User: The target is a bacterial BPTI/Kunitz inhibitor domain-containing protein.

Target sequence: MRYTLILFIIFLSSCDIFDDEGDQLGTCVFYELNTNYDPPLNEYDCWDDISQTACGGTWYLDQSCSEFCEEKQNEQYTLCNTY

Starting binder: DLAGASVEELAAMIRAIKKAIREIERMERELIQMMRNLRRNNGNPEEERRIEKMLRKLTKKKKALRKAKKALKKALREKLQD

Predicted complex (target, then binder):
Amino acid sequence: MRYTLILFIIFLSSCDIFDDEGDQLGTCVFYELNTNYDPPLNEYDCWDDISQTACGGTWYLDQSCSEFCEEKQNEQYTLCNTY
Amino acid sequence: DLAGASVEELAAMIRAIKKAIREIERMERELIQMMRNLRRNNGNPEEERRIEKMLRKLTKKKKALRKAKKALKKALREKLQD
């Protein structure tokens, strides 16, 4: 009886208790074209340690801001900011 | 502490931590957007530093809560095993 009620309560709630999706922190990147420059500047803003749901931009699991911006340093008319 | 907690107590703690994490994530998204708006408007170094500090504190708290949630999930799984 007691464990049956407990299992029922866990079942009703367990979609979010034992859920193993979305627990990862990754890198959140925003892109914007800055037309104050001629030619226009490709600007990236990057934050480490952001969950996918907290990121309003492009999210990467296996890449840090340091790695992302290192790649972007070789692109013409490009600025990459880390925070 | 965890060894003495009931199944109901562990589940409630996990739910509370998930809610707290969701609140922190909402605040992080808002602060990131504030930072982006500040930088578009020629910035204010004092405000930018304040927002960065708030973000670092929230991220640190979120990491601690995620660790606690993982430990609670492990304890709950162990109590449910025969």

Reply: All structures and binding effects discussed here come from computation rather than measurement.

User: What does mutating the binder's glutamate 25 to aspartate do?

Reply: It gives a large predicted gain and becomes the baseline. Both side chains, in helix 1, hydrogen-bond to the target's Ser51 and Thr53 and rest against Ala54. The shorter one may let the binder sit closer, since its Lys62 now reaches target Leu25.

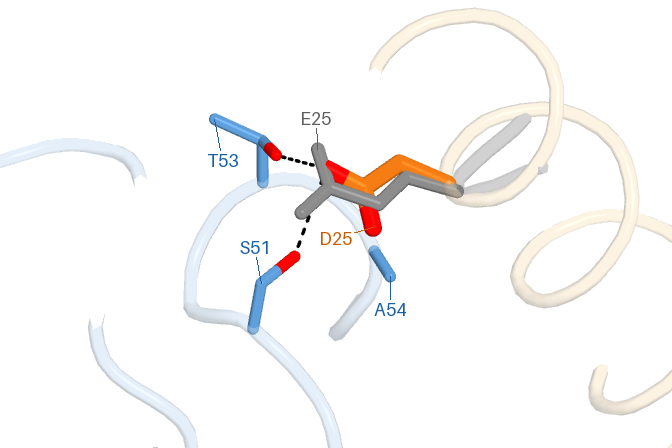
Glutamate 25 to aspartate beside Ser51, Thr53 and Ala54, with the old side chain gray, the new one orange and target residues blue. Dashes in these pictures mark polar contacts in a single prediction; a bond that most other predictions lack is treated as absent in the text.

User: What about valine 7 to threonine with glutamate 28 to lysine, both in helix 1?

Reply: This design ranks far lower, with no reliable binding arrangement. In the baseline, Val7 touches target Ile6, while Glu28 only grazes target Ile50 and Ala54. Such modest contacts don't explain the drop.

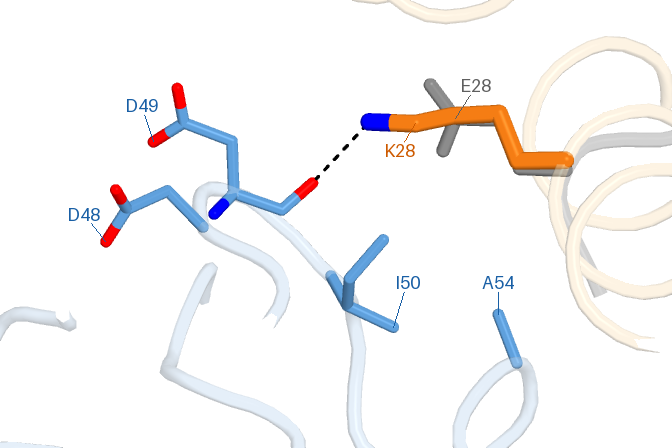
Glutamate 28 to lysine near target Asp48, Asp49, Ile50 and Ala54.

User: And isoleucine 32 to threonine with lysine 73 to aspartate?

Reply: Computed binding falls sharply, and the binder's placement becomes uncertain. Ile32 in helix 1 normally nestles against target Phe30, Trp47 and Ile50, which smaller, polar threonine probably covers poorly. In helix 2, aspartate replaces a lysine paired with target Asp20 and Asp23, inviting repulsion. Either could be responsible.

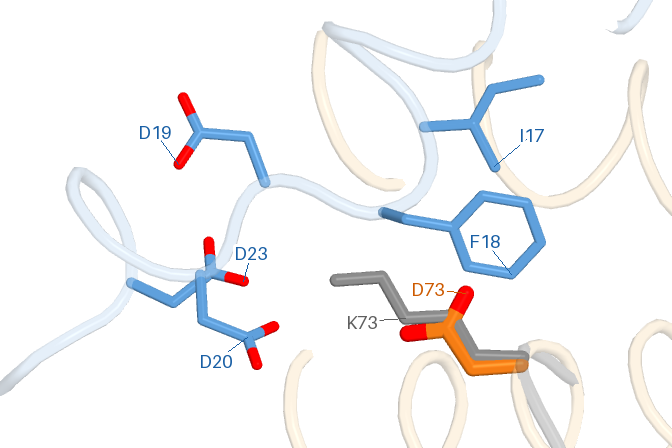
Lysine 73 to aspartate, overlaid on the baseline near target Phe18, Asp20 and Asp23.

User: Valine 7 to isoleucine and leucine 80 to isoleucine?

Reply: The ranking holds about level, so the baseline stays. Position 7 trades target Ile6 for Ile10, and position 80, late in helix 2, meets target Phe18 more fully. Both remain hydrophobic, which may explain the tolerance.

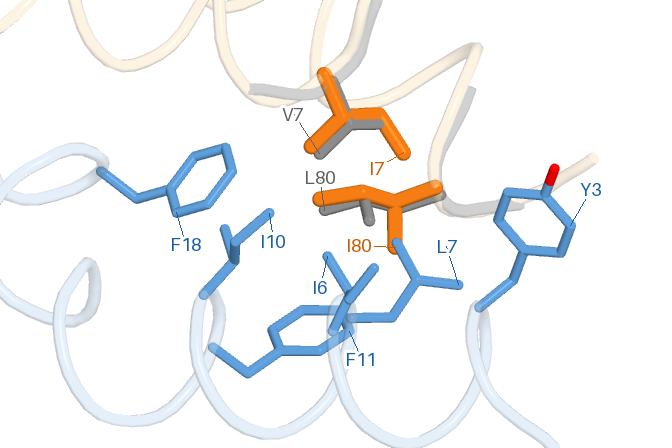
Isoleucines at binder positions 7 and 80, with target Ile6, Ile10 and Phe18.

User: How does arginine 39 to lysine fare?

Reply: Computed binding is essentially unchanged, and the mutation is not kept. Lysine preserves this helix 1 position's charge, along with its hydrogen bond and packing with target Tyr83. Elsewhere, binder Lys73 loses its bond to the target's Ile17 backbone.

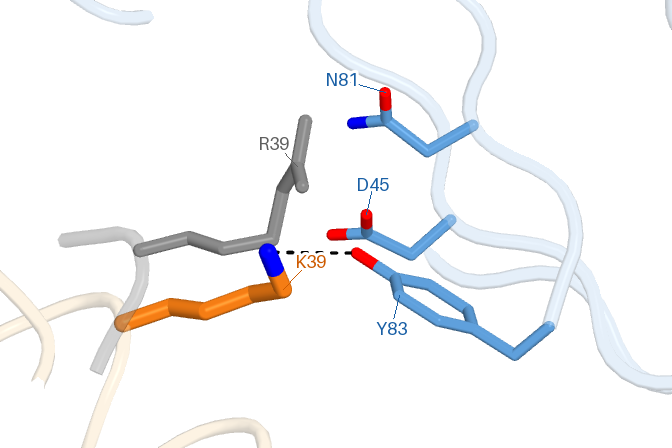
Arginine 39 to lysine near target Asp45, Asn81 and Tyr83.

User: Lysine 18 to alanine with arginine 40 to glutamine?

Reply: The pair underperforms in silico. Alanine cannot make Lys18's hydrogen bond to the backbone of target Asp16, and Gln40 turns a salt bridge with target Glu32 into a hydrogen bond. Removing positive charge from helix 1 plausibly hurts at these acidic spots.

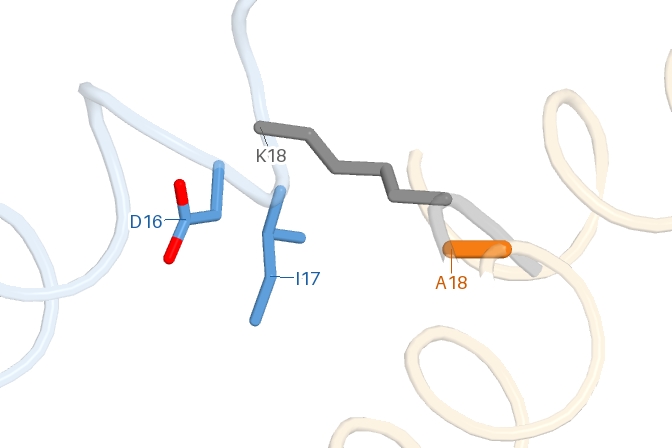
Lysine 18 to alanine beside target Asp16 and Ile17.

User: What happens with leucine 76 to valine?

Reply: It ranks about the same, so leucine stays. Valine still lies against target Phe18, suggesting that a smaller hydrophobic side chain suffices here in helix 2.

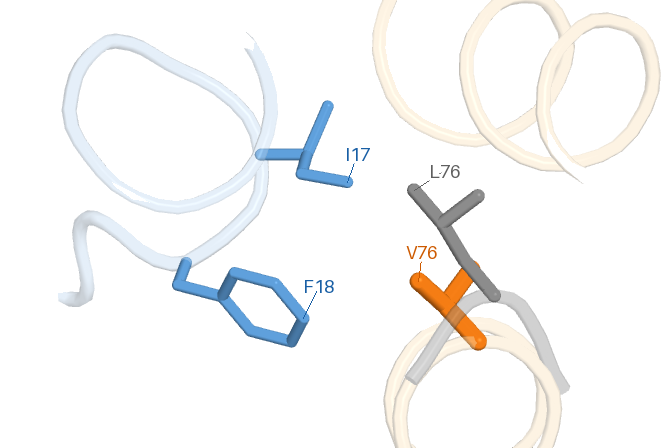
Leucine 76 to valine beside target Ile17 and Phe18.

User: Lysine 18 to tyrosine and arginine 39 to valine?

Reply: The predicted loss is large, and no dependable complex emerges. The mutations remove the binder's flexible, positive side chains that hydrogen-bond to target Asp16 and Tyr83. A bulky ring and a short hydrophobic branch may be poor substitutes, though their effects can't be separated.

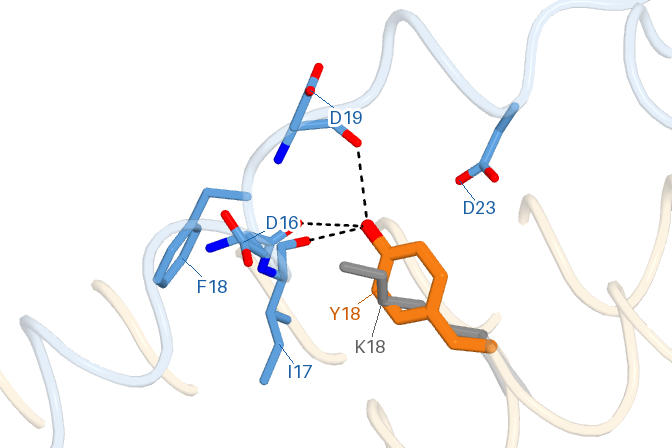
Lysine 18 to tyrosine near target Asp16, Ile17 and Asp19.

User: What about glutamate 52 to glutamine and lysine 73 to glutamine, in helix 2?

Reply: This design ranks higher and becomes the baseline. Gln52 still leans on target Tyr83. Gln73 retains the hydrogen bond to the target's Ile17 backbone and the contact with Phe18, but gives up salt bridges to Asp20 and Asp23. The contacts don't account for the improvement, though neutralizing binder position 52 might ease repulsion from this acidic target.

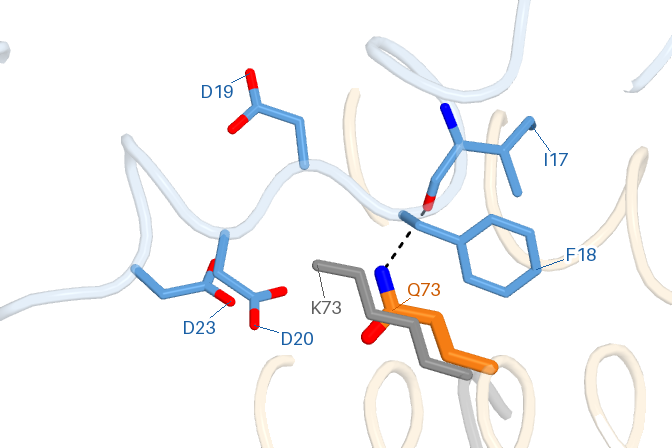
Lysine 73 to glutamine among target Ile17, Phe18, Asp20 and Asp23.

User: Arginine 29 to lysine, isoleucine 32 to leucine, arginine 36 to leucine and lysine 63 to glutamine?

Reply: Computed binding goes down. Both leucines maintain helix 1's packing on target Phe30 and Trp47. However, Lys29 misses arginine's hydrogen bond to the target's Thr53 backbone, while Gln63 in helix 2 forfeits a salt bridge to target Asp49. Binder Lys18 also loses its pairing with target Asp16. These polar losses are a plausible cause.

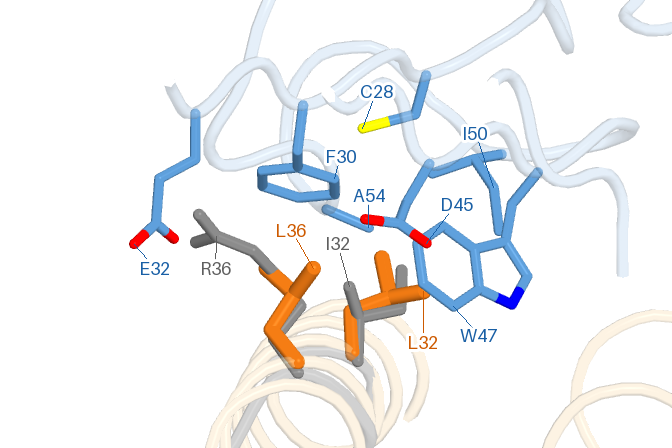
Leucines at binder positions 32 and 36, near target Phe30, Trp47 and Ile50.

User: And arginine 29 to isoleucine with arginine 39 to glutamate?

Reply: It underperforms heavily in silico, and the binder docks differently. Ile29 leaves target Thr53 and Ala54 for Phe30, Trp47 and Ile50, while Glu39 abandons target Tyr83 and just brushes Asn36. A new hydrophobic spot and a reversed charge may together push helix 1 out of register.

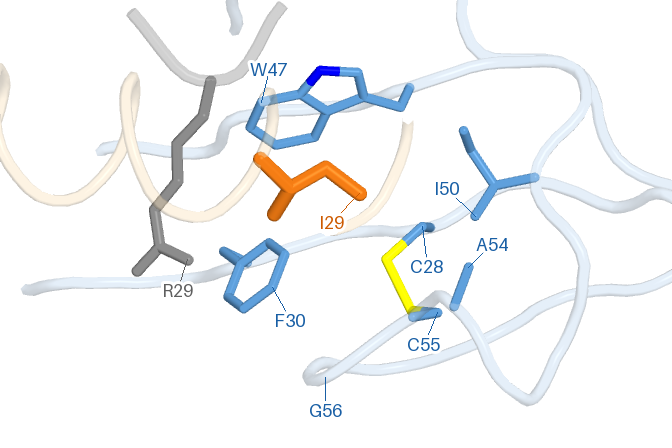
Arginine 29 to isoleucine near target Phe30, Trp47 and Ile50.

User: Aspartate 25 to histidine with arginine 66 to asparagine?

Reply: That brings a predicted loss. His25 still hydrogen-bonds to target Ser51 and adds packing there. Asn66, in helix 2, hardly reaches target Asp23, whose backbone arginine bonded to. Either the shorter reach at 66 or the extra bulk at 25 could be the cost.

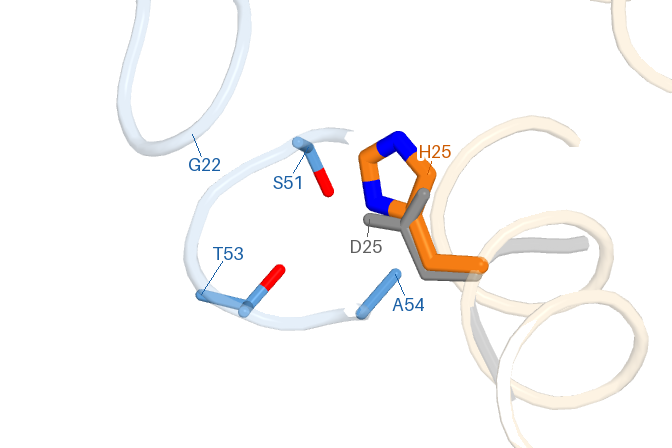
Aspartate 25 to histidine beside target Ser51, Thr53 and Ala54.

User: Aspartate 82 to glutamine?

Reply: The ranking barely moves, and the baseline stands. Neither side chain at the binder's tail makes lasting contact with the target.

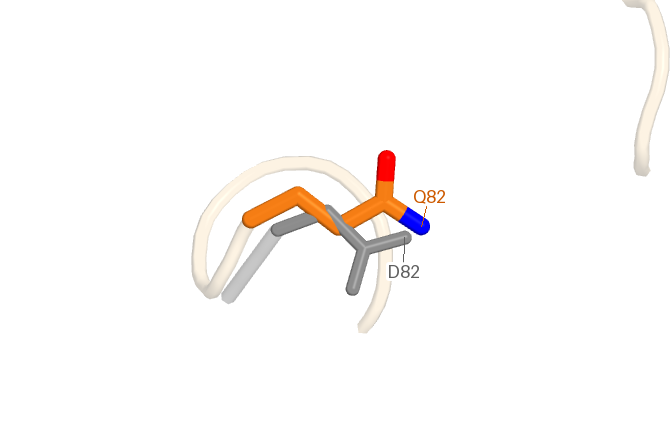
Aspartate 82 to glutamine, with no target residue close enough to draw.

User: Arginine 39 to lysine, asparagine 44 to aspartate, threonine 59 to isoleucine and arginine 66 to leucine?

Reply: Together they outperform the baseline in silico and replace it. Lys39 moves from target Tyr83 to salt bridges with Glu43 and Asp45. In helix 2, Ile59 shifts from target Asp49 to hydrophobic Ile50, and Leu66 gives up a backbone hydrogen bond but lies against target Asp23 and Leu25. The binder's loop residue 44 stays clear. Better packing and charge pairing may both help, although Lys39 alone made no difference earlier.

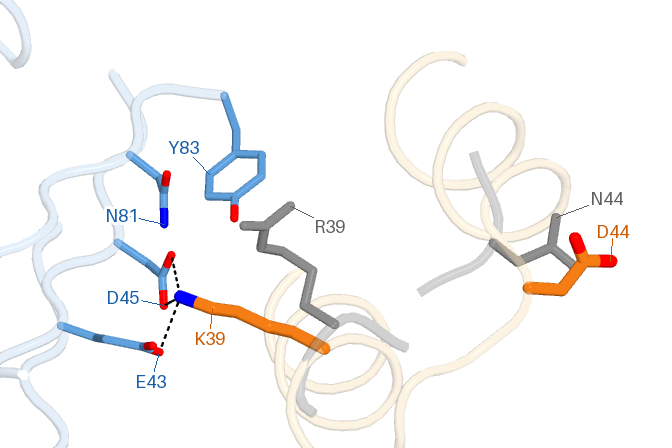
Arginine 39 to lysine and asparagine 44 to aspartate, with target Glu43, Asp45 and Tyr83.

User: Alanine 11 to valine and methionine 35 to glutamine, in helix 1?

Reply: The design ranks much lower and adopts another orientation. Ala11 only skimmed target Ile17, whereas Met35 packed against target Trp47 and Tyr83. Neither replacement holds a contact. Polar glutamine may suit those aromatic rings less well than methionine.

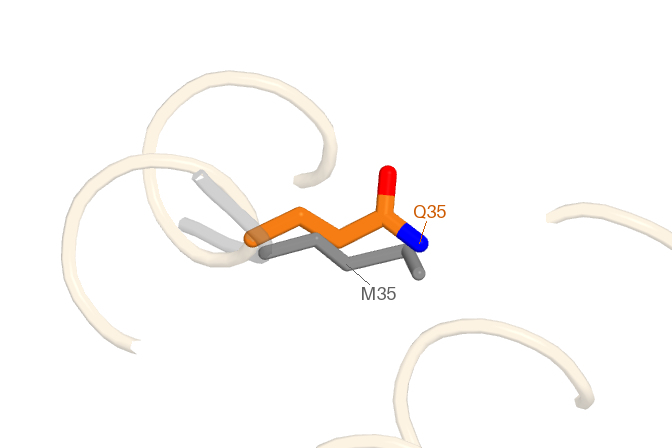
Methionine 35 to glutamine in superimposed binders, with no target residue drawn.

User: Arginine 40 to tyrosine, lysine 62 to phenylalanine, glutamine 73 to arginine and arginine 77 to glutamate?

Reply: Computed binding drops steeply, leaving no trustworthy placement. Tyrosine cannot form Arg40's salt bridge with target Glu32, and positions 73 and 77 both bordered target Phe18. Lys62 had only glancing contacts. Losing positive charge overall may matter, but no single mutation can be blamed.

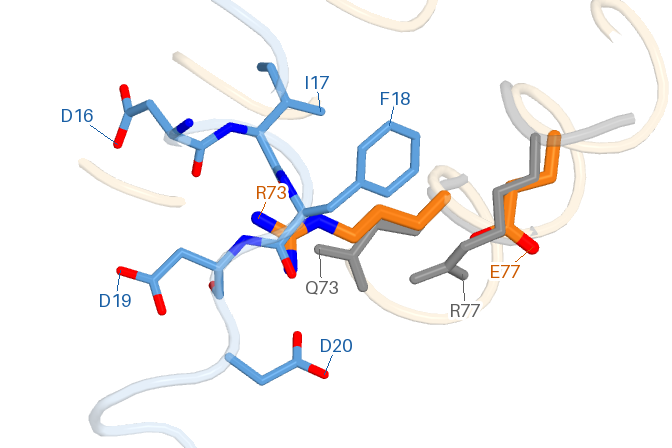
Glutamine 73 to arginine and arginine 77 to glutamate, overlaid on the baseline near target Ile17, Phe18 and Asp19.

User: Valine 7 to isoleucine, glutamate 8 to alanine, aspartate 25 to glutamate and methionine 35 to glutamine?

Reply: This is a large predicted loss, with the binder repositioned. Positions 7 and 8 make no stable contact before or after. Glu25 loses aspartate's hold on target Ser51 and Ala54, and Gln35 again leaves target Trp47 and Tyr83. Reversing the earlier gain at 25 probably contributes.

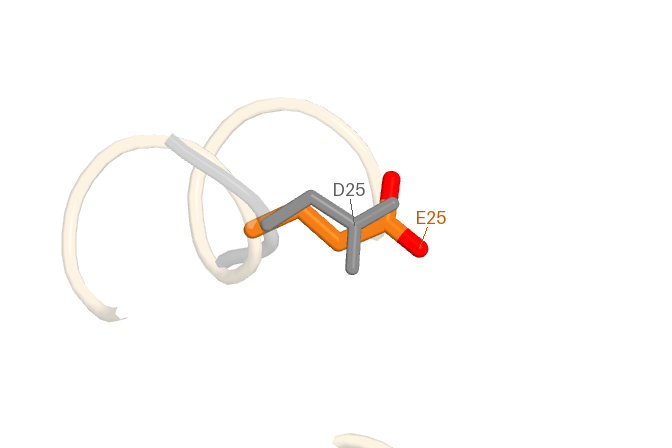
Aspartate 25 to glutamate in superimposed binders, with no target residue drawn.

User: Methionine 35 to glutamine with lysine 62 to glutamine?

Reply: It ranks far lower, again docking differently, and neither glutamine engages the target. Lys62 only grazed target Leu25, Asp49 and Ser51. Every design with Gln35 fares this way, which implicates the lost aromatic packing, though that mutation never appears alone.

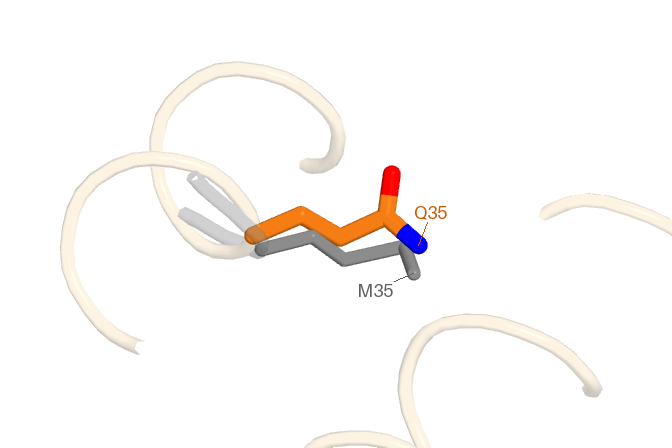
Methionine 35 to glutamine with the binders overlaid and no target residue nearby.

User: Arginine 15 to tryptophan, glutamate 28 to leucine, arginine 29 to leucine and arginine 36 to glutamate?

Reply: Computed binding goes far down, and the binder shifts. The new residues at 15, 28 and 29 find no steady partners, so hydrogen bonds to target Ser13 and Thr53 disappear. Position 36 leaves target Phe30 and Trp47 and puts a negative charge near Asp45, likely causing repulsion. Binder Lys18 and Lys39 also lose salt bridges.

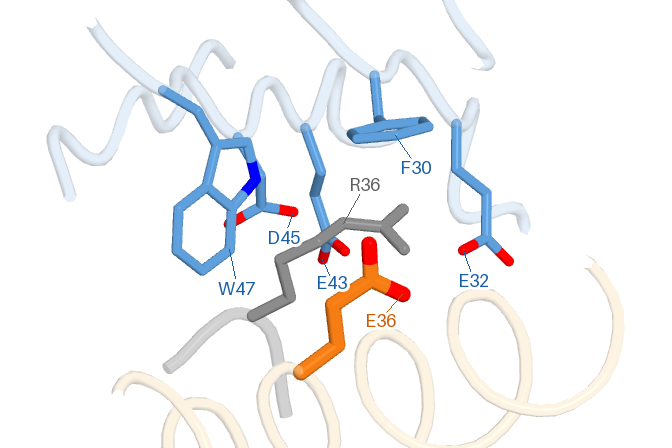
Arginine 36 to glutamate near target Phe30, Asp45 and Trp47.

User: Which design is best overall?

Reply: The one carrying Asp25, Lys39, Asp44, Gln52, Ile59, Leu66 and Gln73. It ranks far above the start, with a confidently predicted interface.

Final binder: DLAGASVEELAAMIRAIKKAIREIDRMERELIQMMRNLKRNNGDPEEERRIQKMLRKLIKKKKALLKAKKALQKALREKLQD

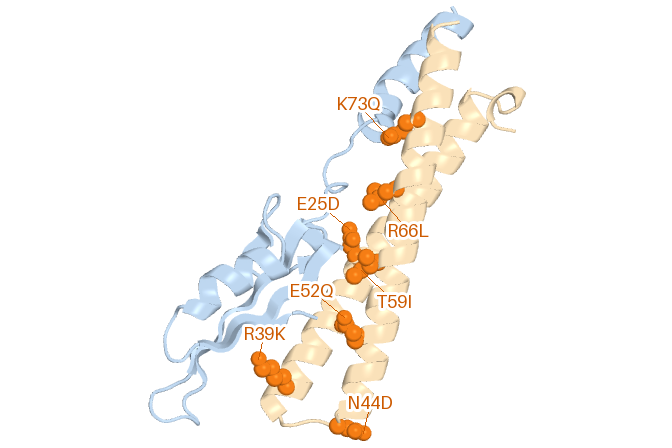
The final complex, target pale blue and binder pale orange, with side chains that differ from the start as orange spheres.

User: What does this target want from a binder?

Reply: The predictions favor hydrophobic packing bordered by positive charge. Binder Ile32 and Met35, with Arg36 alongside, cover the target's patch of Phe30, Trp47, Ile50 and Tyr83. Ile59 and Leu66 extend the packing to target Ile50 and Leu25, while positions 76 and 80 tolerate modest hydrophobic swaps against target Phe18.

Binder Lys18, Lys39, Arg40 and Lys63 pair with target acids, Arg29 bonds to the target's Thr53 backbone, and neutral glutamines suit 52 and 73. The clearest individual preference is short aspartate at 25, beside target Ser51.

The predictions disfavor polar replacements at 32 and 35, acids at 36, 39 and 73, and stripping away the positive border, although those warnings all come from combined mutations.